User: The target is ribosome maturation factor RimM from a Calditrichota bacterium.

Target sequence: MYLIGKVLKPQGIKGEVKTEIITSFPEHFEELSEVFLDEDANIAIEIEKTRFAKNFVYIKFRNIQSRNEAEKLRNKNLYIPESELFPLEDDEFYHHQIIGLDAVSEQGDYIGKITDVETYPENDMLIIKSKDKMTHLVPVVKELIKDVDIESQIVTIKVIDGLLG

Starting minibinder: DDDDDDEEEIAELFKDPDFRRALYYMMLAHYLLYGPGGDFDPYLEDFLSFAIYRYRYGRYRSSYRRTRIRIRRRRR

Predicted starting complex, target first:
């Protein structure tokens, strides 16, 4: 089960709740039809609609019609199973699949270990730490990321002038 | 008036070496994705708006469980 949010408090009188966004993909709330209130997936609750404001998502659940009902959700964690993760395109990966992989050049030279992935509006950046403690930033773009092999735990990078300097 | 405040914050961002490094790699990424003929102005505007938001409100976007990597490419 994956934690995606936490109910903070009721909002208004019609059963809406103010919810802390814990996932890095806030837009996923708009695609979910249900979430679970427990890690064991015993207590499902249906999402009727969502709206965003600042750093919060406001969720209306189908069977929560009043502030009193919404109050019972205060401090509840919201979970989804692995089966509800977005299906990936062939060129897409979760951060947790990438972090920890070894980065090598097209010639097979070791570059470093991927320690983080930073998100930006148009493209992400791999954060790579080399053996000599240098930190490299590599844009996650097709011209530079030539292969991602989860099975071998290796990412192959095209090294161009200025990339690793 | 509100746009003037953005200009001051942009000027403060450019003083930060970590910001300038991130901008360098974003410019490289844009060049690799779109070539020299690509329109950089909208890309730069999105990056600056994101950087100003992060400067004003912090880095709340770093969540601890689930993220998605997009490998952007031109389809044929």

Every structure and outcome here comes from computer prediction, with nothing measured in an assay.

Does L28T favour binding or disfavour it?

Advisor: It is predicted to disfavour it. Leu28, in the binder's second helix, only grazes the target's Ile160 and Leu163, yet the threonine variant cannot be placed reliably. A smaller, more polar, β-branched side chain may weaken the helix or this greasy edge of the interface.

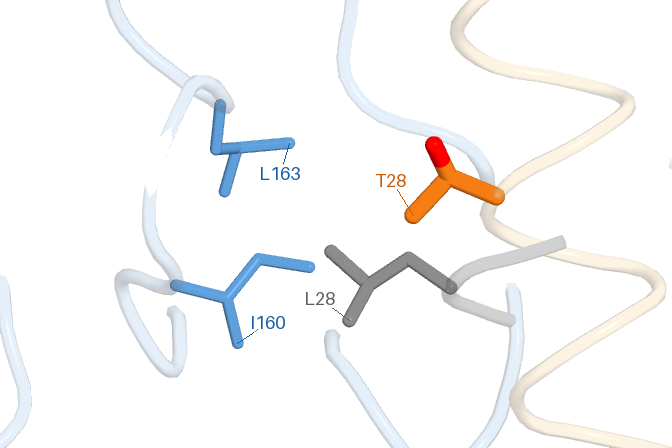
L28T beside target Ile160 and Leu163, with the old side chain gray, the new one orange and target residues blue. Throughout, dashed lines are the polar contacts of just the one model drawn; the text follows the consensus of the predictions, so the two can differ.

User: Does the binder bind the target better with S63N/R66I?

Advisor: No, about the same in the prediction. Both sit in the binder's tail loop. Asn63 gains contact with target Tyr2. Where Arg66 made glancing contacts, Ile66 lies against target Phe25, Leu88, Glu92, Phe93 and Tyr94, and its backbone hydrogen-bonds to His95. These additions bring no net gain, so the starting design remains the running best.

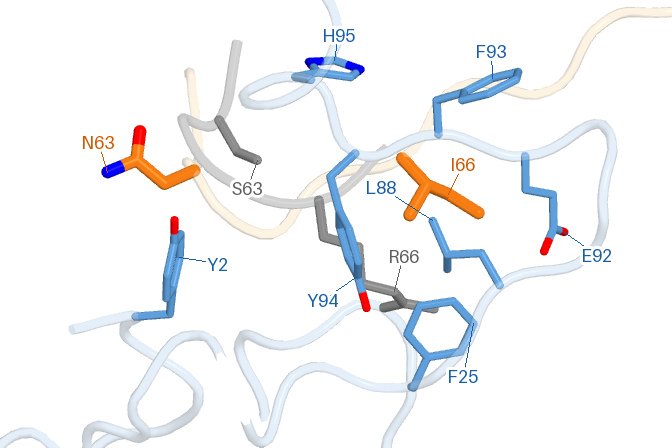
S63N/R66I with target residues including Tyr2, Phe25, Phe93 and Tyr94.

User: Is the R21N/R72V variant worse at binding than the running best?

Advisor: No, it is predicted to be equivalent. In helix 2, Asn21 loses the arginine's hydrogen bond to the backbone of target Thr135. In the tail, Val72 gives up light contacts around target Val140 to Lys142. A new salt bridge from binder Arg59 to target Glu118 may compensate. Neither replacement is kept.

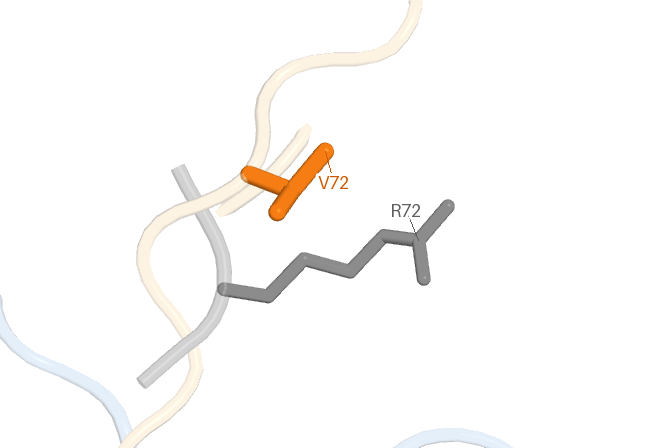
R72V, with no target residue close enough to be drawn.

User: What does Y24A/M26R/Y64V do to binding?

Advisor: The prediction disfavours it, and no dependable complex emerges. Binder Tyr24 and Tyr64 had only marginal contacts, whereas Met26 rested against target Tyr120 and Met125. A charge may be unwelcome on that largely nonpolar patch, but the three replacements cannot be separated.

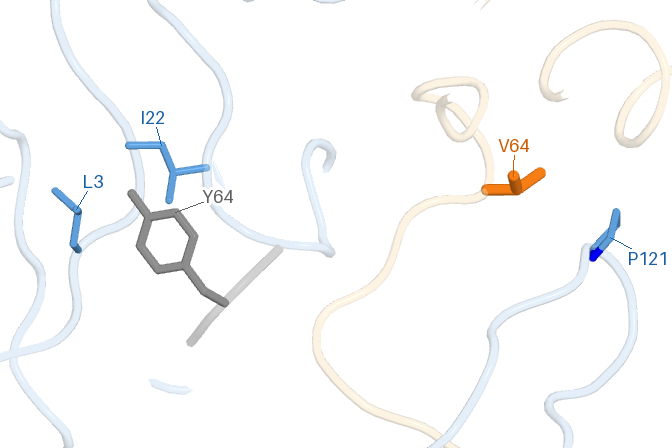
Y64V laid onto the earlier pose, near target Leu3, Ile22 and Pro121.

User: Does Y25E improve binding?

Advisor: No, modelled binding is about the same, and it is not adopted. Binder Tyr25, in helix 2, covers target Met125 and Leu137 and hydrogen-bonds to the Leu163 backbone. Glutamate loses that bond, but in a shifted pose it keeps both nonpolar contacts and adds Pro139, perhaps through its methylene groups.

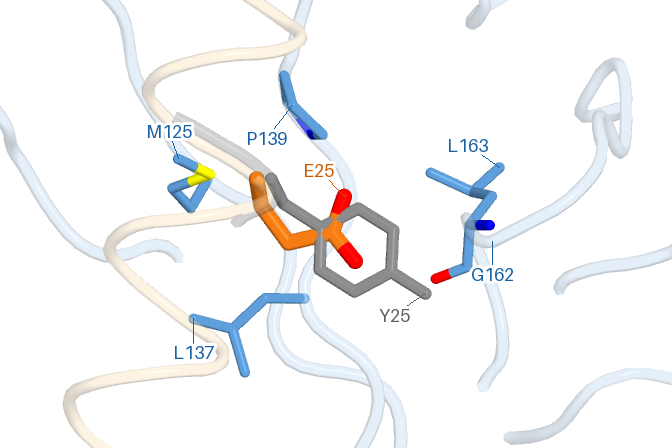
Y25E with target Met125, Leu137, Pro139 and Leu163.

User: Is the Y60P variant a worse binder than the running best?

Advisor: No, the two are computed to be equivalent. Tyr60 in the binder's tail just brushes target Glu20, and proline makes no lasting contact, so there seems little to lose in this pose. Tyrosine stays.

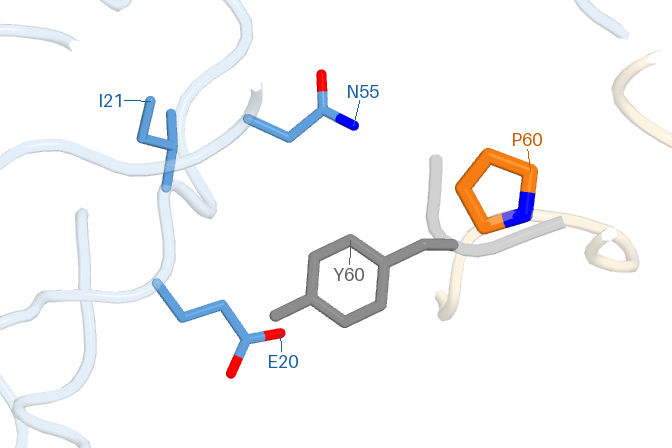
Y60P near target Glu20, Ile21 and Asn55.

User: Does L28I/A29L help or hinder binding?

Advisor: It is expected to hinder it, leaving the binder without a trustworthy placement. Binder Ala29 sits directly against target Pro139, where leucine may not fit. Isoleucine at 28 is also β-branched, like the threonine earlier, so either replacement could be responsible.

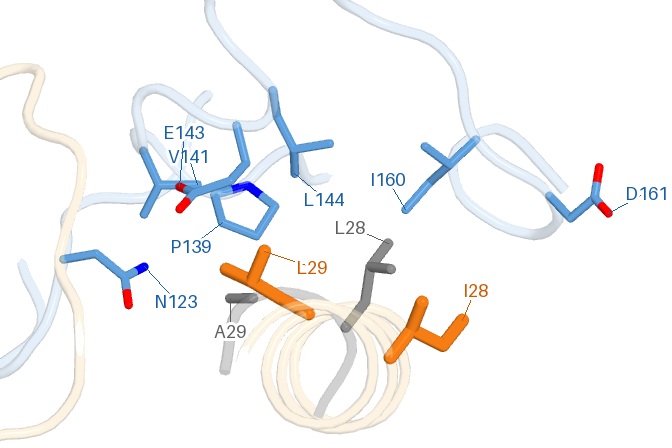
L28I/A29L with target residues including Pro139, Val141, Leu144 and Ile160.

User: Does the binder bind better with A22I/D46E?

Advisor: Yes, better by prediction, and this becomes the running best. In helix 2, Ala22 hardly reached target Tyr120, while Ile22 presses against it. In helix 3, Glu46 behaves like the aspartate, touching target Pro121 and sitting near the like-charged Glu122. Binder Arg70 also gains a salt bridge to target Glu92. Better burial of the tyrosine ring is a plausible cause, though neither replacement is tested alone.

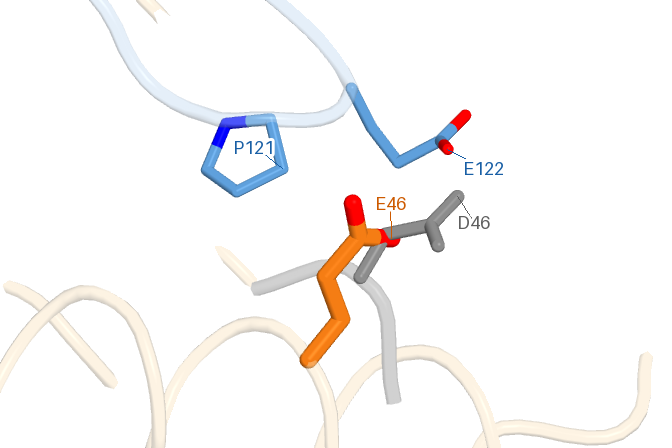
D46E beside target Pro121 and Glu122.

User: Is the S62E variant worse than the running best?

Advisor: No, it is equivalent in the model. Neither serine nor glutamate at this tail position holds any contact with the target. Binder Arg73 is no longer near the like-charged target Lys142, without evident benefit, and Ser62 stays.

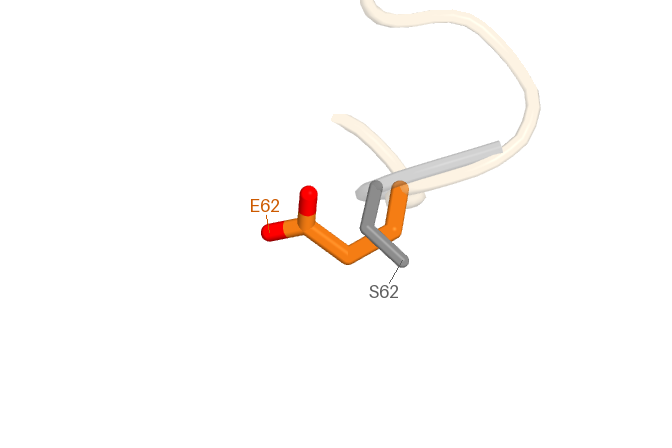
S62E, with no target residue near enough to be drawn.

User: Does R54E favour or disfavour binding?

Advisor: It strongly disfavours predicted binding, and no convincing complex forms. In the running best, Arg54 in helix 3 makes a salt bridge with target Glu118 and a hydrogen bond to Tyr120. Reversing the charge probably turns attraction into repulsion along this acidic stretch.

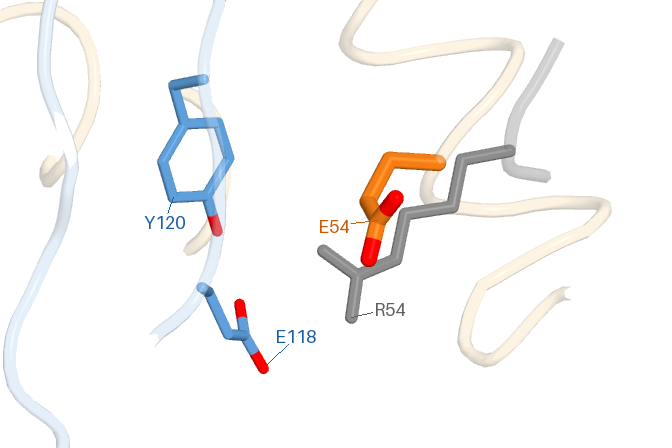
R54E laid onto the earlier pose, with target Glu118 and Tyr120.

User: Is binding better with L32A/F50W/R68Q?

Advisor: No, it is predicted to be worse. Binder Leu32 spanned target Val141, Glu143 and Leu144, but alanine reaches only Leu144. Trp50 keeps the phenylalanine's contacts with target Tyr120 and Pro121. In the tail, Gln68 loses the arginine's salt bridge to target Glu92 and settles near Ser24 and His28 as the pose moves. Lost nonpolar cover and lost charge pairing may both contribute.

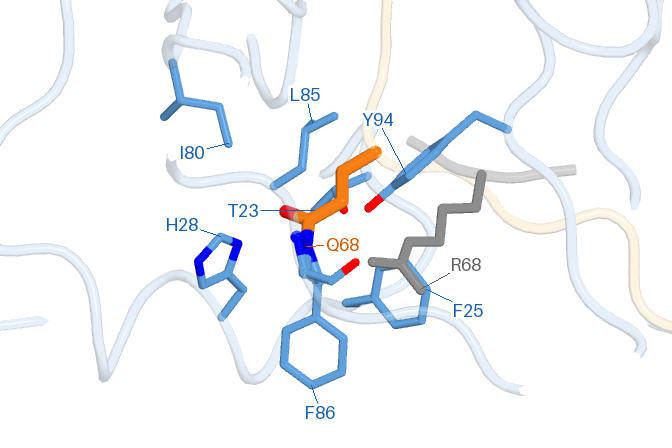
R68Q with target residues including Phe25, His28, Leu85 and Tyr94.

User: Does M26A/R61P/T67A bind worse than the running best?

Advisor: No, its computed binding is better, and all three are carried forward. Binder Ala26 gives up the methionine's contact with target Tyr120, Pro61 is as detached as the arginine was, and Ala67 loses the threonine's hold on target Phe25. Those changes do not explain the gain. Indirect effects might: binder His30 now hydrogen-bonds to target Glu122, and binder Glu46 is no longer close to that like charge.

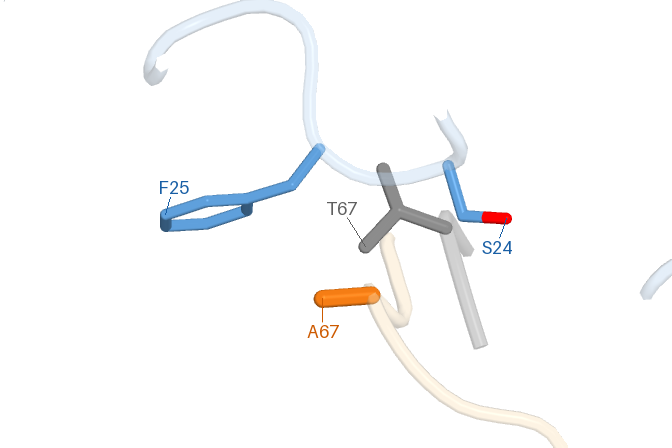
T67A near target Ser24 and Phe25.

User: Which way does H30Q/R66M/R72N move binding?

Advisor: It is heavily disfavoured in the prediction. Binder Gln30 preserves the hydrogen bond to target Glu122. Met66, however, loses the arginine's salt bridge to target Asp124 and its bond to the Tyr120 backbone, while Asn72 loses backbone pairing with target Val140 and Lys142. The pose shifts, suggesting a dislodged tail. Both arginines were replaceable in the starting design, so any importance they have seems to depend on the pose.

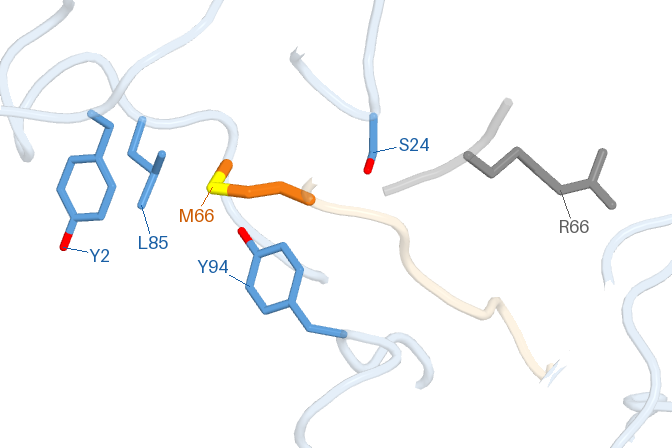
R66M with target Tyr2, Ser24, Leu85 and Tyr94.

User: Does the binder do better with Y25T?

Advisor: No, predicted binding is worse. Threonine still meets target Met125, Leu137 and Pro139 but loses Leu163, and binder Tyr24 lets go of target Gly162. Glutamate also lacked the Leu163 hydrogen bond and was tolerated, albeit in an earlier design. Threonine's short reach or poor fit in a helix may therefore matter more than that bond.

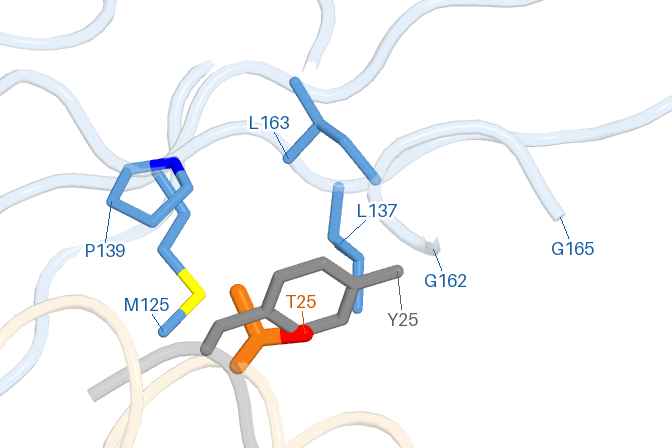
Y25T with target Met125, Leu137, Pro139, Gly162 and Leu163.

User: Is the R21M variant worse than the running best?

Advisor: Yes, it is modelled as worse. Methionine cannot make the arginine's hydrogen bond to the target's Thr135 backbone and only skims Leu137. Binder Tyr24 also loses its snug contact with target Gly162. Asparagine lost the same bond without penalty when paired with R72V, so the cause may involve polarity or context as well.

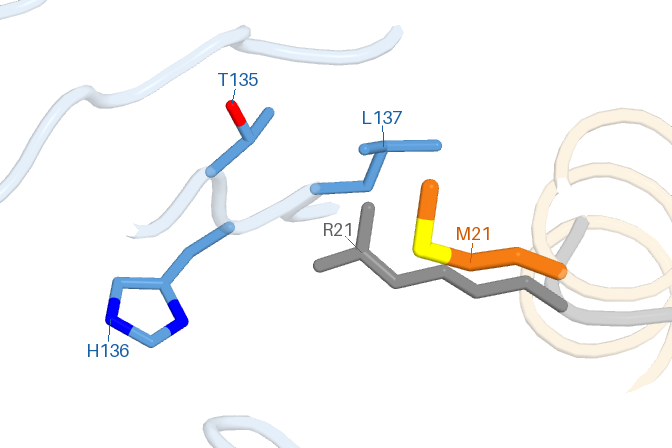
R21M beside target Thr135, His136 and Leu137.

User: Does A26Q favour binding or disfavour it?

Advisor: It strongly favours predicted binding and becomes the running best. Binder Ala26 scarcely reached target Met125, whereas glutamine lies along Tyr120 and hydrogen-bonds to Asn123. Binder Tyr60 also gains a bond to target Glu118. Glutamine seems to offer methionine's reach with a neutral polar tip, unlike the charged arginine tried earlier. As the only replacement in this step, it can take the credit.

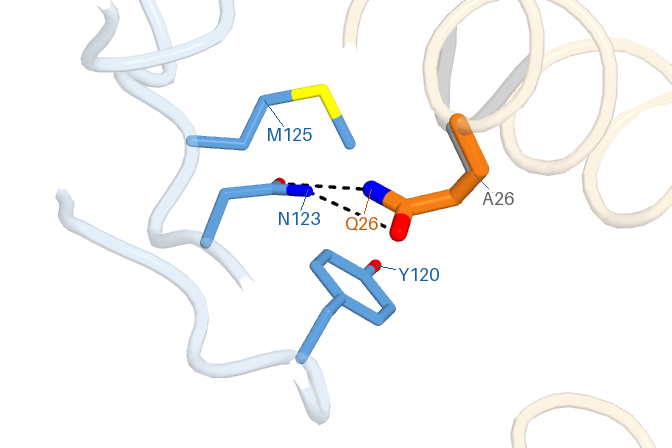
A26Q with target Tyr120, Asn123 and Met125.

User: Does A29G give better binding?

Advisor: No, worse is predicted. Removing the methyl group loses the contact with target Pro139. The glycine backbone bonds to target Asn123, but binder Gln26 trades its bond there for one to that residue's backbone. Glycine may also loosen the helix. Together with the leucine variant, this suggests alanine is about the size that fits.

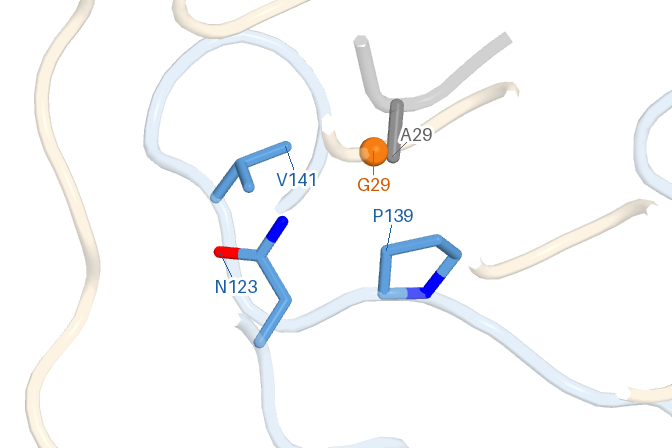
A29G with target Asn123, Pro139 and Val141.

User: Is the E46M/F47L variant worse than the running best?

Advisor: Yes, far worse in the prediction. In helix 3, Met46 still touches target Pro121 and Leu47 still touches Tyr120. Elsewhere, binder His30 loses its bond to target Glu122, and Arg66 its bond to the Asn123 backbone. Leucine may support Tyr120 less well than an aromatic ring, but the contacts do not fully explain so large a drop, and neither replacement is isolated.

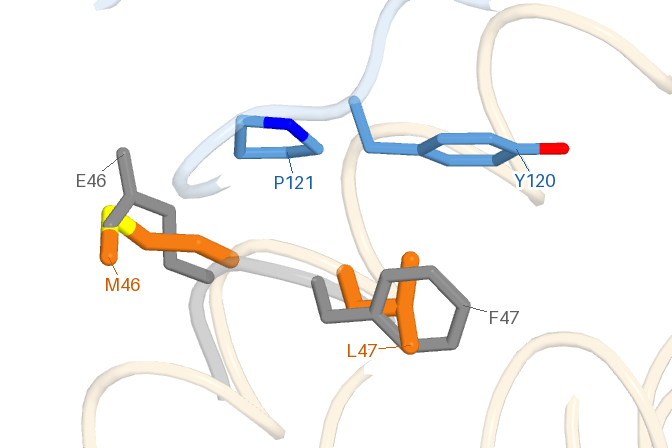
E46M/F47L beside target Tyr120 and Pro121.

User: Which design is best overall, and what does this target want from a binder?

Advisor: The best carries A22I/A26Q/D46E/R61P/T67A. It is predicted to bind far better than the start, with a confidently modelled interface.

Its sequence: DDDDDDEEEIAELFKDPDFRRILYYQMLAHYLLYGPGGDFDPYLEEFLSFAIYRYRYGRYPSSYRRARIRIRRRRR

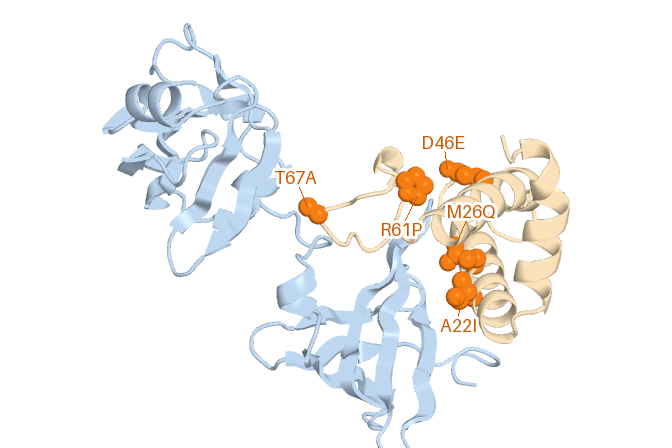
The whole final complex, with the target pale blue, the binder pale orange and side chains that differ from the start as orange spheres.

The predictions favour enclosing the target's Tyr120 and Pro121 with nonpolar side chains, here binder Ile22, Phe47 and Phe50, with polar partners around them. The clearest gain is binder Gln26, which touches target Tyr120 and bonds to Asn123. Binder Arg54 pairs with target Glu118, and His30 with Glu122.

Along the rest of helix 2, they favour arginine at 21 by target Thr135, a long side chain such as tyrosine at 25 over Met125 and Leu137, and alanine at 29 against Pro139. Leucine is preferred at 28, and Leu32 covers target Val141 and Leu144.

In the modelled tail, binder Ile69 and Ile71, neither of which was varied, make nonpolar contacts and pair their backbones with target Phe93 and Asp91. Binder Arg66, Arg68 and Arg70 meet the target's acidic Asp124, Glu31 and Glu92.

The predictions argue against a negative charge at binder position 54, threonine at 25 or 28, methionine at 21 and glycine at 29. With less certainty, because the replacements came in groups, they also discourage bulk at 29, arginine at 26, smaller side chains at 32 or 47, and removing tail arginines that have found partners on the target.